# A minibinder at the strand edge of 8188_t:CDS:1

The surface this binder covers on 8188_t:CDS:1, a protein from Mucoromycota, centres on an exposed β-strand. A short, methionine-bearing helix lies on one side, and an acidic loop lies nearby.

Target sequence: MSTTQNRLNPGVPFSEFSNPKAELITENALNALDIYCPQPLCQSFILRQNLGSWVEKPKGKHEELQPYWRLTEMMDFENIGFLKTVELTGIKYLICADCDFGPLGYHETNAPENEYFIAADFVRYKKKNDNSSD

Starting binder, 77 residues: MSAKERLLARLARRVLRSLKRRGKIARLIGVRIGKRRGWLKFYIYDPKTGKYFDLYVRVSFKKKRIIDKYLFEVDPQ

In silico complex, binder last:
């Protein structure tokens, strides 16, 4: 599950993008880059480009909106994990399936829509090469 | 044993070795063979946190590799 390739290419954290809206989303508001686990010794592949929608949501109790990648199908993830539902909230926190680092985001189990939200600042990004890497 | 079964067995051993290296106690508890895809299910205990997980791994027979992983925290059995 761990690979030497992941350690040699750690990916770019959100904070290193000076203009995230120009660098991280496509014209259709989808993730322009592949998304990886932030743990340095893991860096497992989480999501292919062009699958998650950029949305802005409050983070915790703060009013300031933060960017999230929204998905509606669990099977679009290459790698994702779910903790148990939190208390009375109906929320499951998302984690990396390889190293169980988290939170990476959340899933609302009581919502009528099947939605998954990855916090854009909790993950790392790699530019897509023009090869056919899996 | 079929080629699909051999591939799944090899990949399952790779997953179990990786989990053991990370200090997990795990075993393979399910295998499903479809037309284009296979599934492996593992039961995992993490002694560092006391948590239990089911791990589902999807395999592409065409690509001969793991393509998806889904981890769920569960109650102990």
């Amino acid at each position: 599950m761990s690979t030497t390739q992941n350690r040699l290419n750690p990916g770019v954290p959100f904070s290193e993008f000076s203009n995230p809206k120009a660098e991280l989303i496509t014209e259709n508001a989808l993730n322009a880059l592949d998304i990886y686990c932030p743990q340095p010794l893991c860096q497992s592949f989480i999501l292919r480009q062009n699958l998650g929608s950029w949305v802005e949501k409050p983070k915790g109790k703060h009013e300031e909106l933060q960017p999230y990648w929204r998905l509606t199908e669990m099977m679009d993830f290459e790698n994702i994990g779910f903790l148990k539902t939190v208390e009375l909230t109906g929320i499951k926190y998302l984690i990396c399936a390889d190293c169980d680092f988290g939170p990476l985001g959340y899933h609302e189990t009581n919502a009528p829509e099947n939605e998954y939200f990855i916090a854009a600042d909790f993950v790392r990004y790699k530019k897509k090469n023009d090869n056919s890497s899996d | 044993m079929s080629a699909k079964e051999r591939l799944l067995a090899r990949l399952a051993r790779r997953v179990l070795r990786s989990l053991k290296r990370r200090g997990k106690i795990a075993r393979l508890i399910g295998v499903r063979i479809g037309k284009r895809r296979g599934w492996l299910k593992f039961y995992i205990y993490d002694p560092k946190t006391g948590k239990y997980f089911d791990l589902y791994v999807r395999v592409s027979f065409k690509k001969k590799r793991i393509i998806d992983k889904y981890l769920f925290e569960v109650d102990p059995q």

Every structure and every binding outcome described here is a computational prediction, not a measurement.

In the starting model, the binder's fourth strand pairs with the target backbone from Glu78 to Phe82. Its Tyr70 and Phe72 rest against hydrophobic target side chains, while its Arg22, Lys24 and Lys69 face the acidic loop carrying Asp98 and Asp100. Each variant is compared with the current lead, the best design up to that point, which is initially the starting binder.

## The paired strand and its flanking loops

Mutating binder Glu73 to Leu is predicted to be severely damaging. In the fourth strand, the glutamate pairs backbone to backbone with target Phe82, lies against Leu83 and Lys84, and hydrogen bonds to the Lys84 backbone. Leucine has no polar side-chain group for that last bond, and the variant yields no reliable binding arrangement.

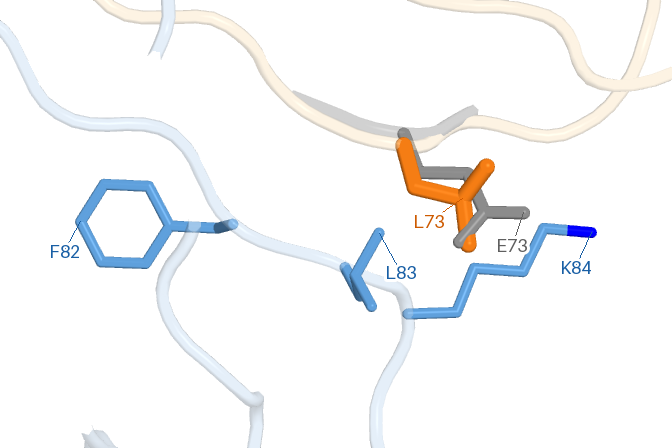
Glu73 to Leu, overlaid on the earlier pose by target Phe82, Leu83 and Lys84, with the old side chain gray, the new one orange and target residues blue. Throughout, dashed lines are the polar contacts of just the one model drawn; a bond that most other predictions lack is treated as absent in the text.

Glu73 to Val also scores far below the current lead. Valine generally suits β-strands, yet this binder cannot be placed with confidence, which suggests that strand preference is no substitute for the glutamate's contacts.

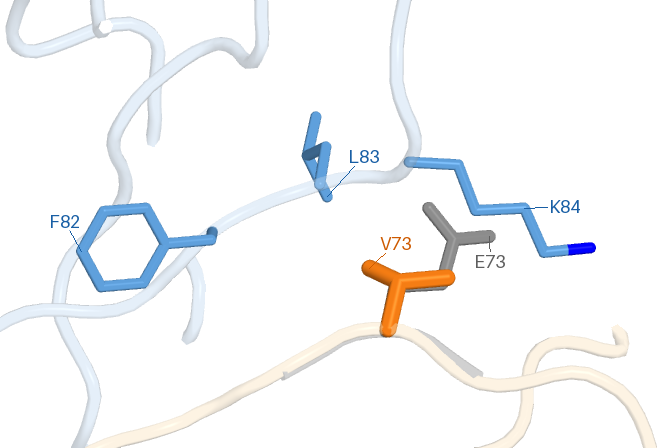
Glu73 to Val, overlaid on the earlier pose by target Phe82, Leu83 and Lys84.

With binder Lys24 to Leu, the modelled interface deteriorates sharply. This loop lysine forms a salt bridge with target Asp100, whereas leucine makes no lasting contact and the binder adopts another pose. The lost charge pair may help to position the starting design.

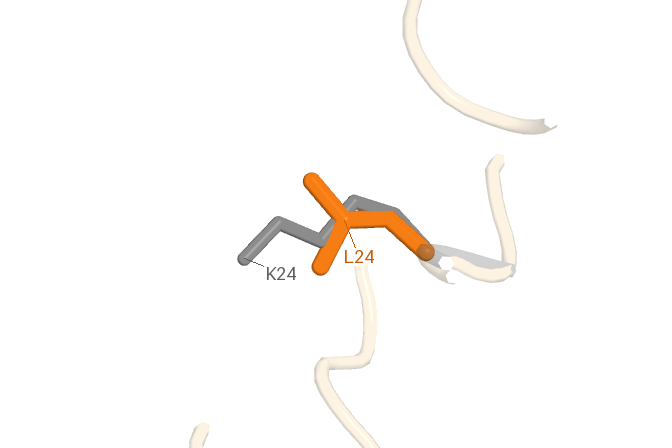
Lys24 to Leu, with the old binder overlaid on the new pose and no target residue near enough to draw.

Glu73 to Thr is predicted to destabilize the complex greatly. No trustworthy pose emerges. Threonine can form hydrogen bonds, but it is uncharged and may be too short to reach the target's Lys84 backbone as glutamate does.

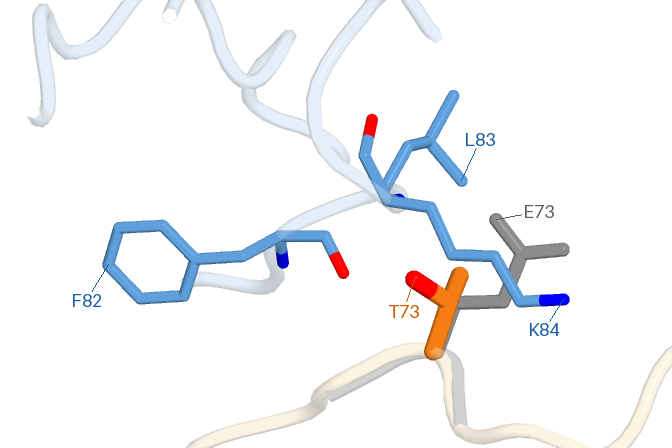
Glu73 to Thr, overlaid on the earlier pose by target Phe82, Leu83 and Lys84.

Binder Lys69 to Asn scores far below the lead. The lysine, also in the fourth strand, pairs with the backbone of target Glu78 and Ile80, touches Met1, and both lies against Asp98 and forms a salt bridge with it. With the shorter, neutral asparagine, the binder sits differently and the position has no stable partner.

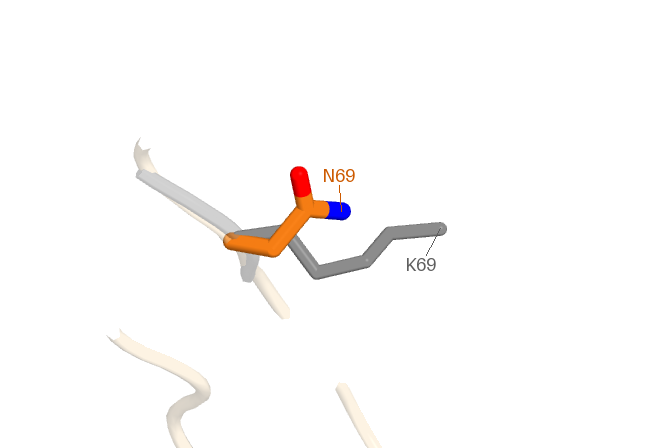
Lys69 to Asn, with the old binder overlaid on the new pose and no target residue in range.

## The hydrophobic patch and the target's N-terminus

Changing binder Phe72 to Glu is predicted to be highly damaging. The ring's contacts with target Met74 and Phe82 give way to a salt bridge with target Lys92. Binder Tyr70 also loses touch with Phe77, although binder Asp68 now rests against Glu78 without their charges being close. The new ion pair apparently cannot repay the loss of hydrophobic packing.

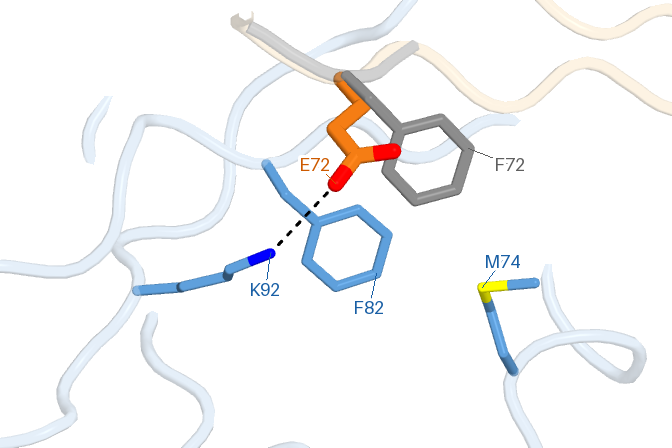
Phe72 to Glu, with target Met74, Phe82 and Lys92.

Val15 to Asn, in the binder's first helix, is predicted to be tolerated. Valine only grazes target Met1 and asparagine makes no consistent contact, so little seems to be at stake. The lead is unchanged.

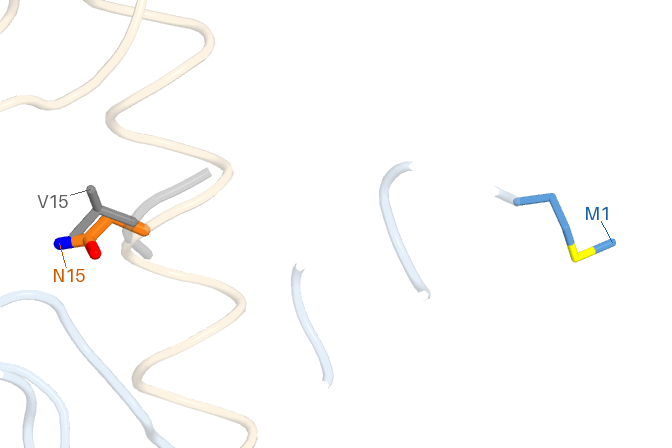
Val15 to Asn, with target Met1.

## The acidic rim

The modelled interface deteriorates badly when binder Lys69 is mutated to Glu. As with asparagine, the pose changes and the position loses its contacts, including the salt bridge to target Asp98. Glutamate would probably repel that aspartate, but the neutral replacement suggests that losing the lysine is costly in itself.

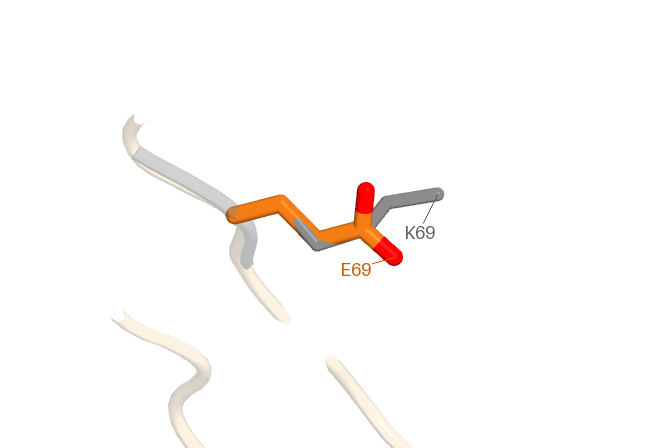
Lys69 to Glu, with the old binder overlaid on the new pose and no target residue in range.

Binder Arg22 to Tyr is predicted to destabilize the complex severely. From the first helix, arginine hydrogen bonds to the backbone of target Asp98 and leans on Cys99. Tyrosine keeps neither contact, and the binder settles in a different pose. A flexible, positive hydrogen-bond donor seems better suited to this acidic loop than a neutral ring.

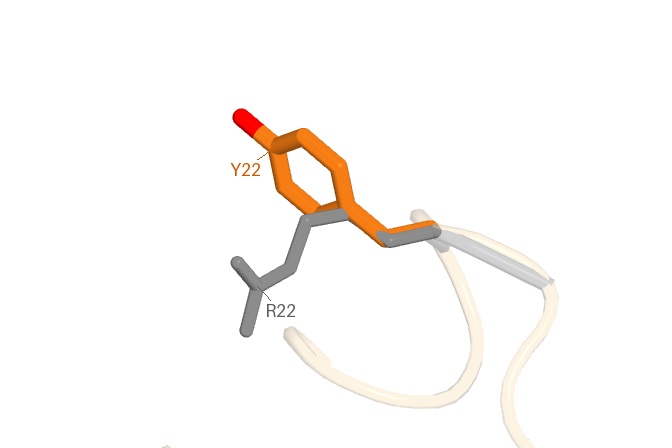
Arg22 to Tyr, with the old binder overlaid on the new pose and no target residue in range.

Leu55 to Lys, in the binder's third strand, is predicted to be advantageous. Leucine merely brushes target Met1, while lysine hydrogen bonds to the Ala97 backbone and forms a salt bridge with Asp98. The gain plausibly comes from giving a nearly idle position a charge that complements the loop. This variant becomes the current lead.

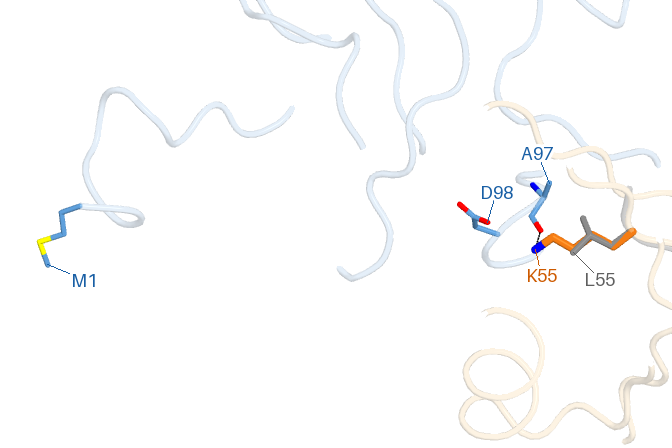
Leu55 to Lys, with target Met1, Ala97 and Asp98.

Adding Asp68 to Lys, in the binder's fourth strand, scores above that lead. Aspartate places a negative charge close to target Glu78. Lysine instead lies along Glu78, forms a salt bridge with it and hydrogen bonds to the Met75 backbone, and binder Arg22 gains a salt bridge with Asp100. Turning repulsion into attraction is the likely benefit. The current lead now carries both Lys55 and Lys68.

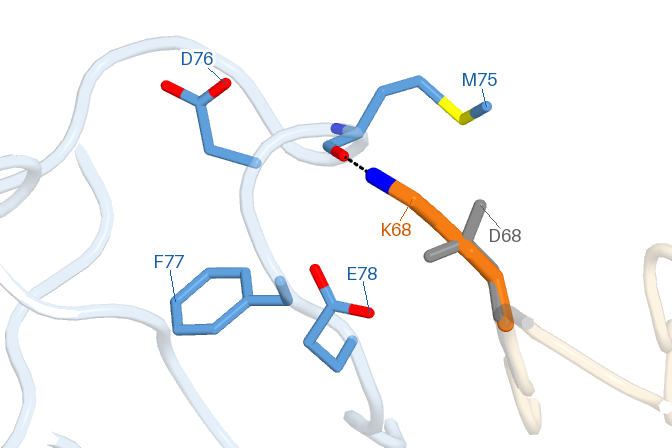
Asp68 to Lys, with target Met75, Asp76, Phe77 and Glu78.

## Along the fourth strand and around its margins

Binder Tyr70 to Leu is predicted to be tolerated. Tyrosine contacts target Met74, Met75, Phe77 and Ile80 and hydrogen bonds to the backbones of Met75 and Phe77. Leucine keeps only the packing against Met75. Binder Lys68 may compensate, since it now touches Met75 and bonds to the Phe77 backbone. The lead retains tyrosine.

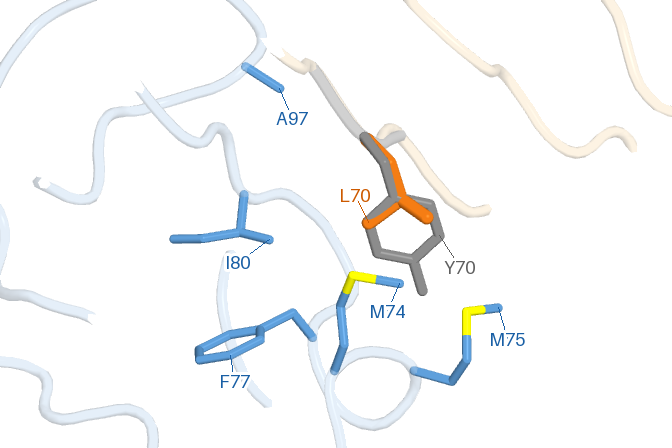
Tyr70 to Leu, with target Met74, Met75, Phe77, Ile80 and Ala97.

Binder Glu73 to Tyr scores far below the current lead. The pairing with target Phe82 and the packing against Leu83 and Lys84 survive, and binder Lys51 gains a contact with Leu83. The hydrogen bond to the Lys84 backbone disappears, which points to that bond, or to the negative charge, as the missing feature.

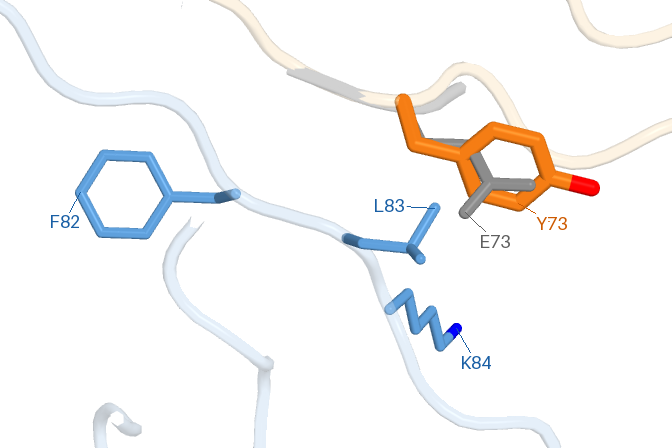
Glu73 to Tyr, with target Phe82, Leu83 and Lys84.

With Glu73 to Ala, the modelled interface again deteriorates greatly. Alanine pairs through its backbone with target Phe82 and Lys84 and touches Leu83, and binder Leu71 gains a contact with Asp100. However, binder Arg22 and Asp75 lose their salt bridges to Asp100 and Lys84 respectively, and Tyr70 leaves Phe77. Extra backbone pairing does not appear to replace the glutamate side chain.

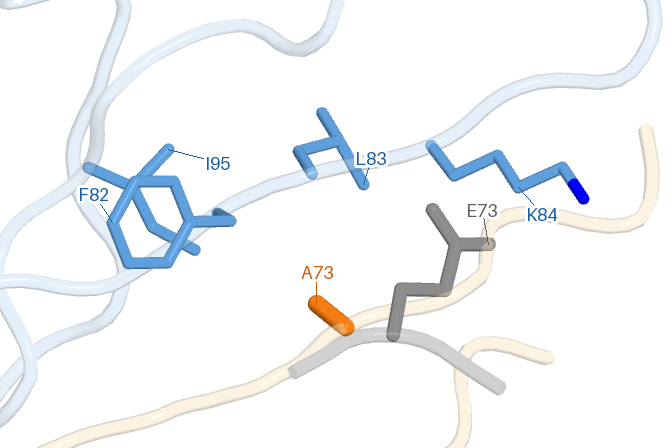
Glu73 to Ala, with target Phe82, Leu83, Lys84 and Ile95.

Binder Lys24 to Leu, now made in the lead with two added lysines, scores about level with it and is not kept. The salt bridge to target Asp100 is lost as before, while binder Arg65 gains a hydrogen bond to the backbone of target Asp134. The same mutation is severely damaging in the starting model, so the newer charge pairs, including Arg22 with Asp100, may make Lys24 dispensable.

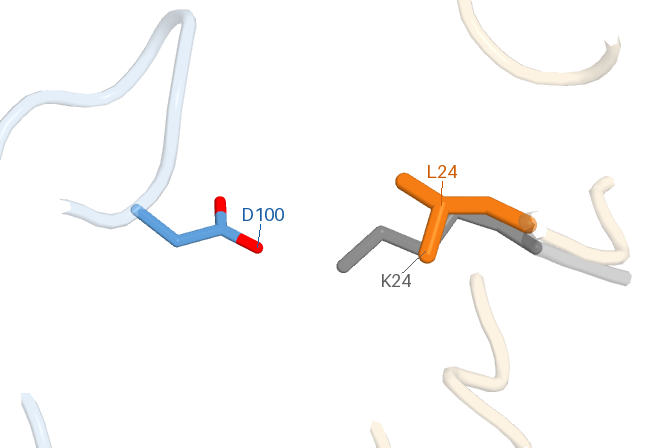
Lys24 to Leu, with target Asp100.

Binder Glu73 to Trp is predicted to be strongly damaging. Like tyrosine, tryptophan preserves the pairing with target Phe82 and the contacts with Leu83 and Lys84, but lacks the bond to the Lys84 backbone. A larger ring seems unable to supply what the carboxylate does.

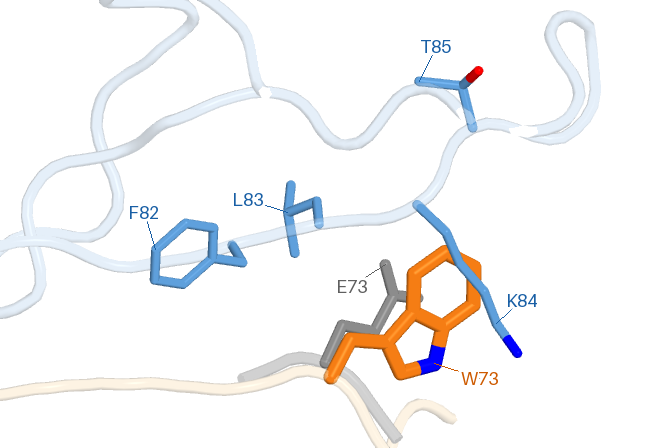
Glu73 to Trp, with target Phe82, Leu83, Lys84 and Thr85.

Binder Ile67 to Val leaves the predicted stability of the complex essentially unchanged. Both side chains make only glancing contact with target Glu78, so trimming one carbon probably matters little. The lead keeps isoleucine.

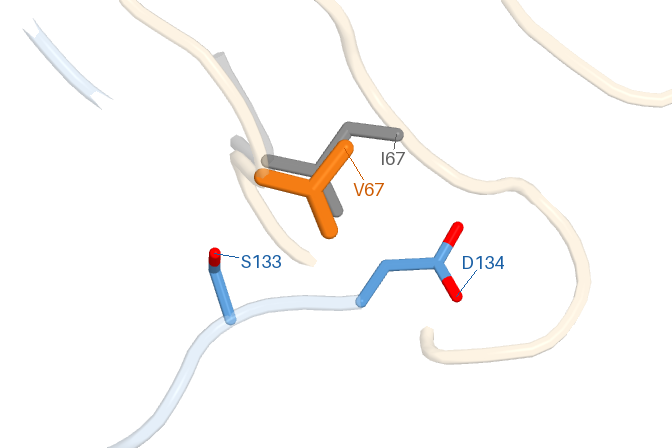
Ile67 to Val, with target Ser133 and Asp134.

Binder Tyr70 to Lys scores far below the lead. Lysine still touches target Met74 and Ile80 and bonds to the Phe77 backbone, but it loses all contact with Met75 and the packing against Phe77. Binder Trp39 also leaves Met75, and Arg22 loses its bonds to Asp98 and Asp100. Since leucine is tolerated, the likely problem is a charge set among hydrophobic side chains.

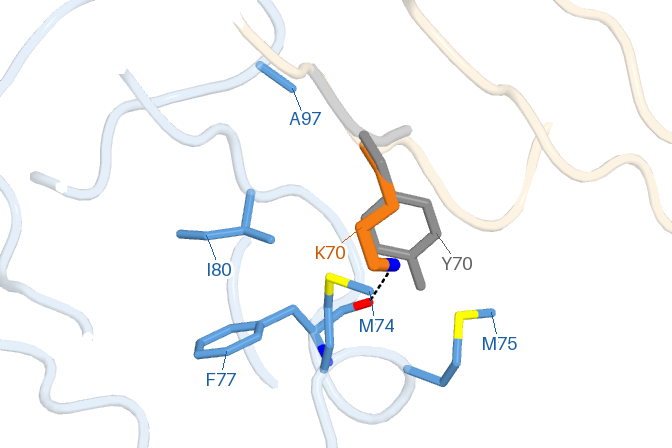
Tyr70 to Lys, with target Met74, Met75, Phe77, Ile80 and Ala97.

## The complete interface

The best design carries Leu55 to Lys and Asp68 to Lys. It scores far above the starting binder, and its interface is predicted with confidence.

Final binder: MSAKERLLARLARRVLRSLKRRGKIARLIGVRIGKRRGWLKFYIYDPKTGKYFDKYVRVSFKKKRIIKKYLFEVDPQ

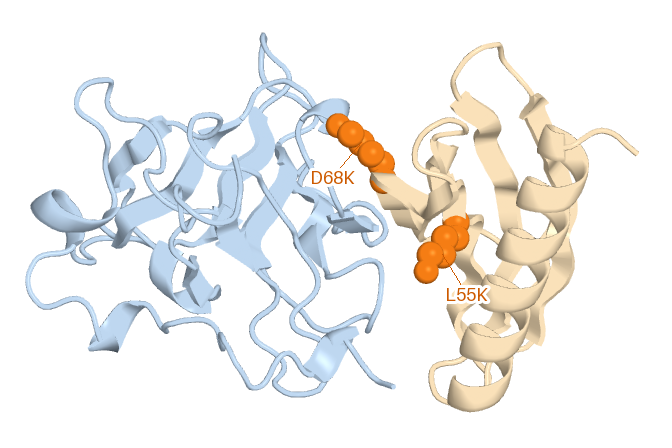
The whole final complex, with the target pale blue, the binder pale orange and the side chains that differ from the start as orange spheres.

The predictions favor a binder whose residues 69, 71 and 73 pair with the target backbone from Glu78 to Phe82. Beside that pairing, the patch around target Met74 calls for hydrophobic side chains: phenylalanine at binder position 72, and tyrosine or leucine at 70. At 73 the models favor glutamate, bonded to the target's Lys84 backbone, over every small, branched or aromatic replacement tried.

Around this core, the models favor long, positive binder side chains: Arg22, Lys55 and Lys69 at the loop bearing Asp98, and Lys68 at Glu78. Lys24 appears to matter less once the added lysines are present, and the peripheral positions 15 and 67 accept the mutations tried. The predictions argue against placing charge in the hydrophobic patch, setting acidic side chains against the acidic rim, and giving up Arg22, Lys69 or Glu73.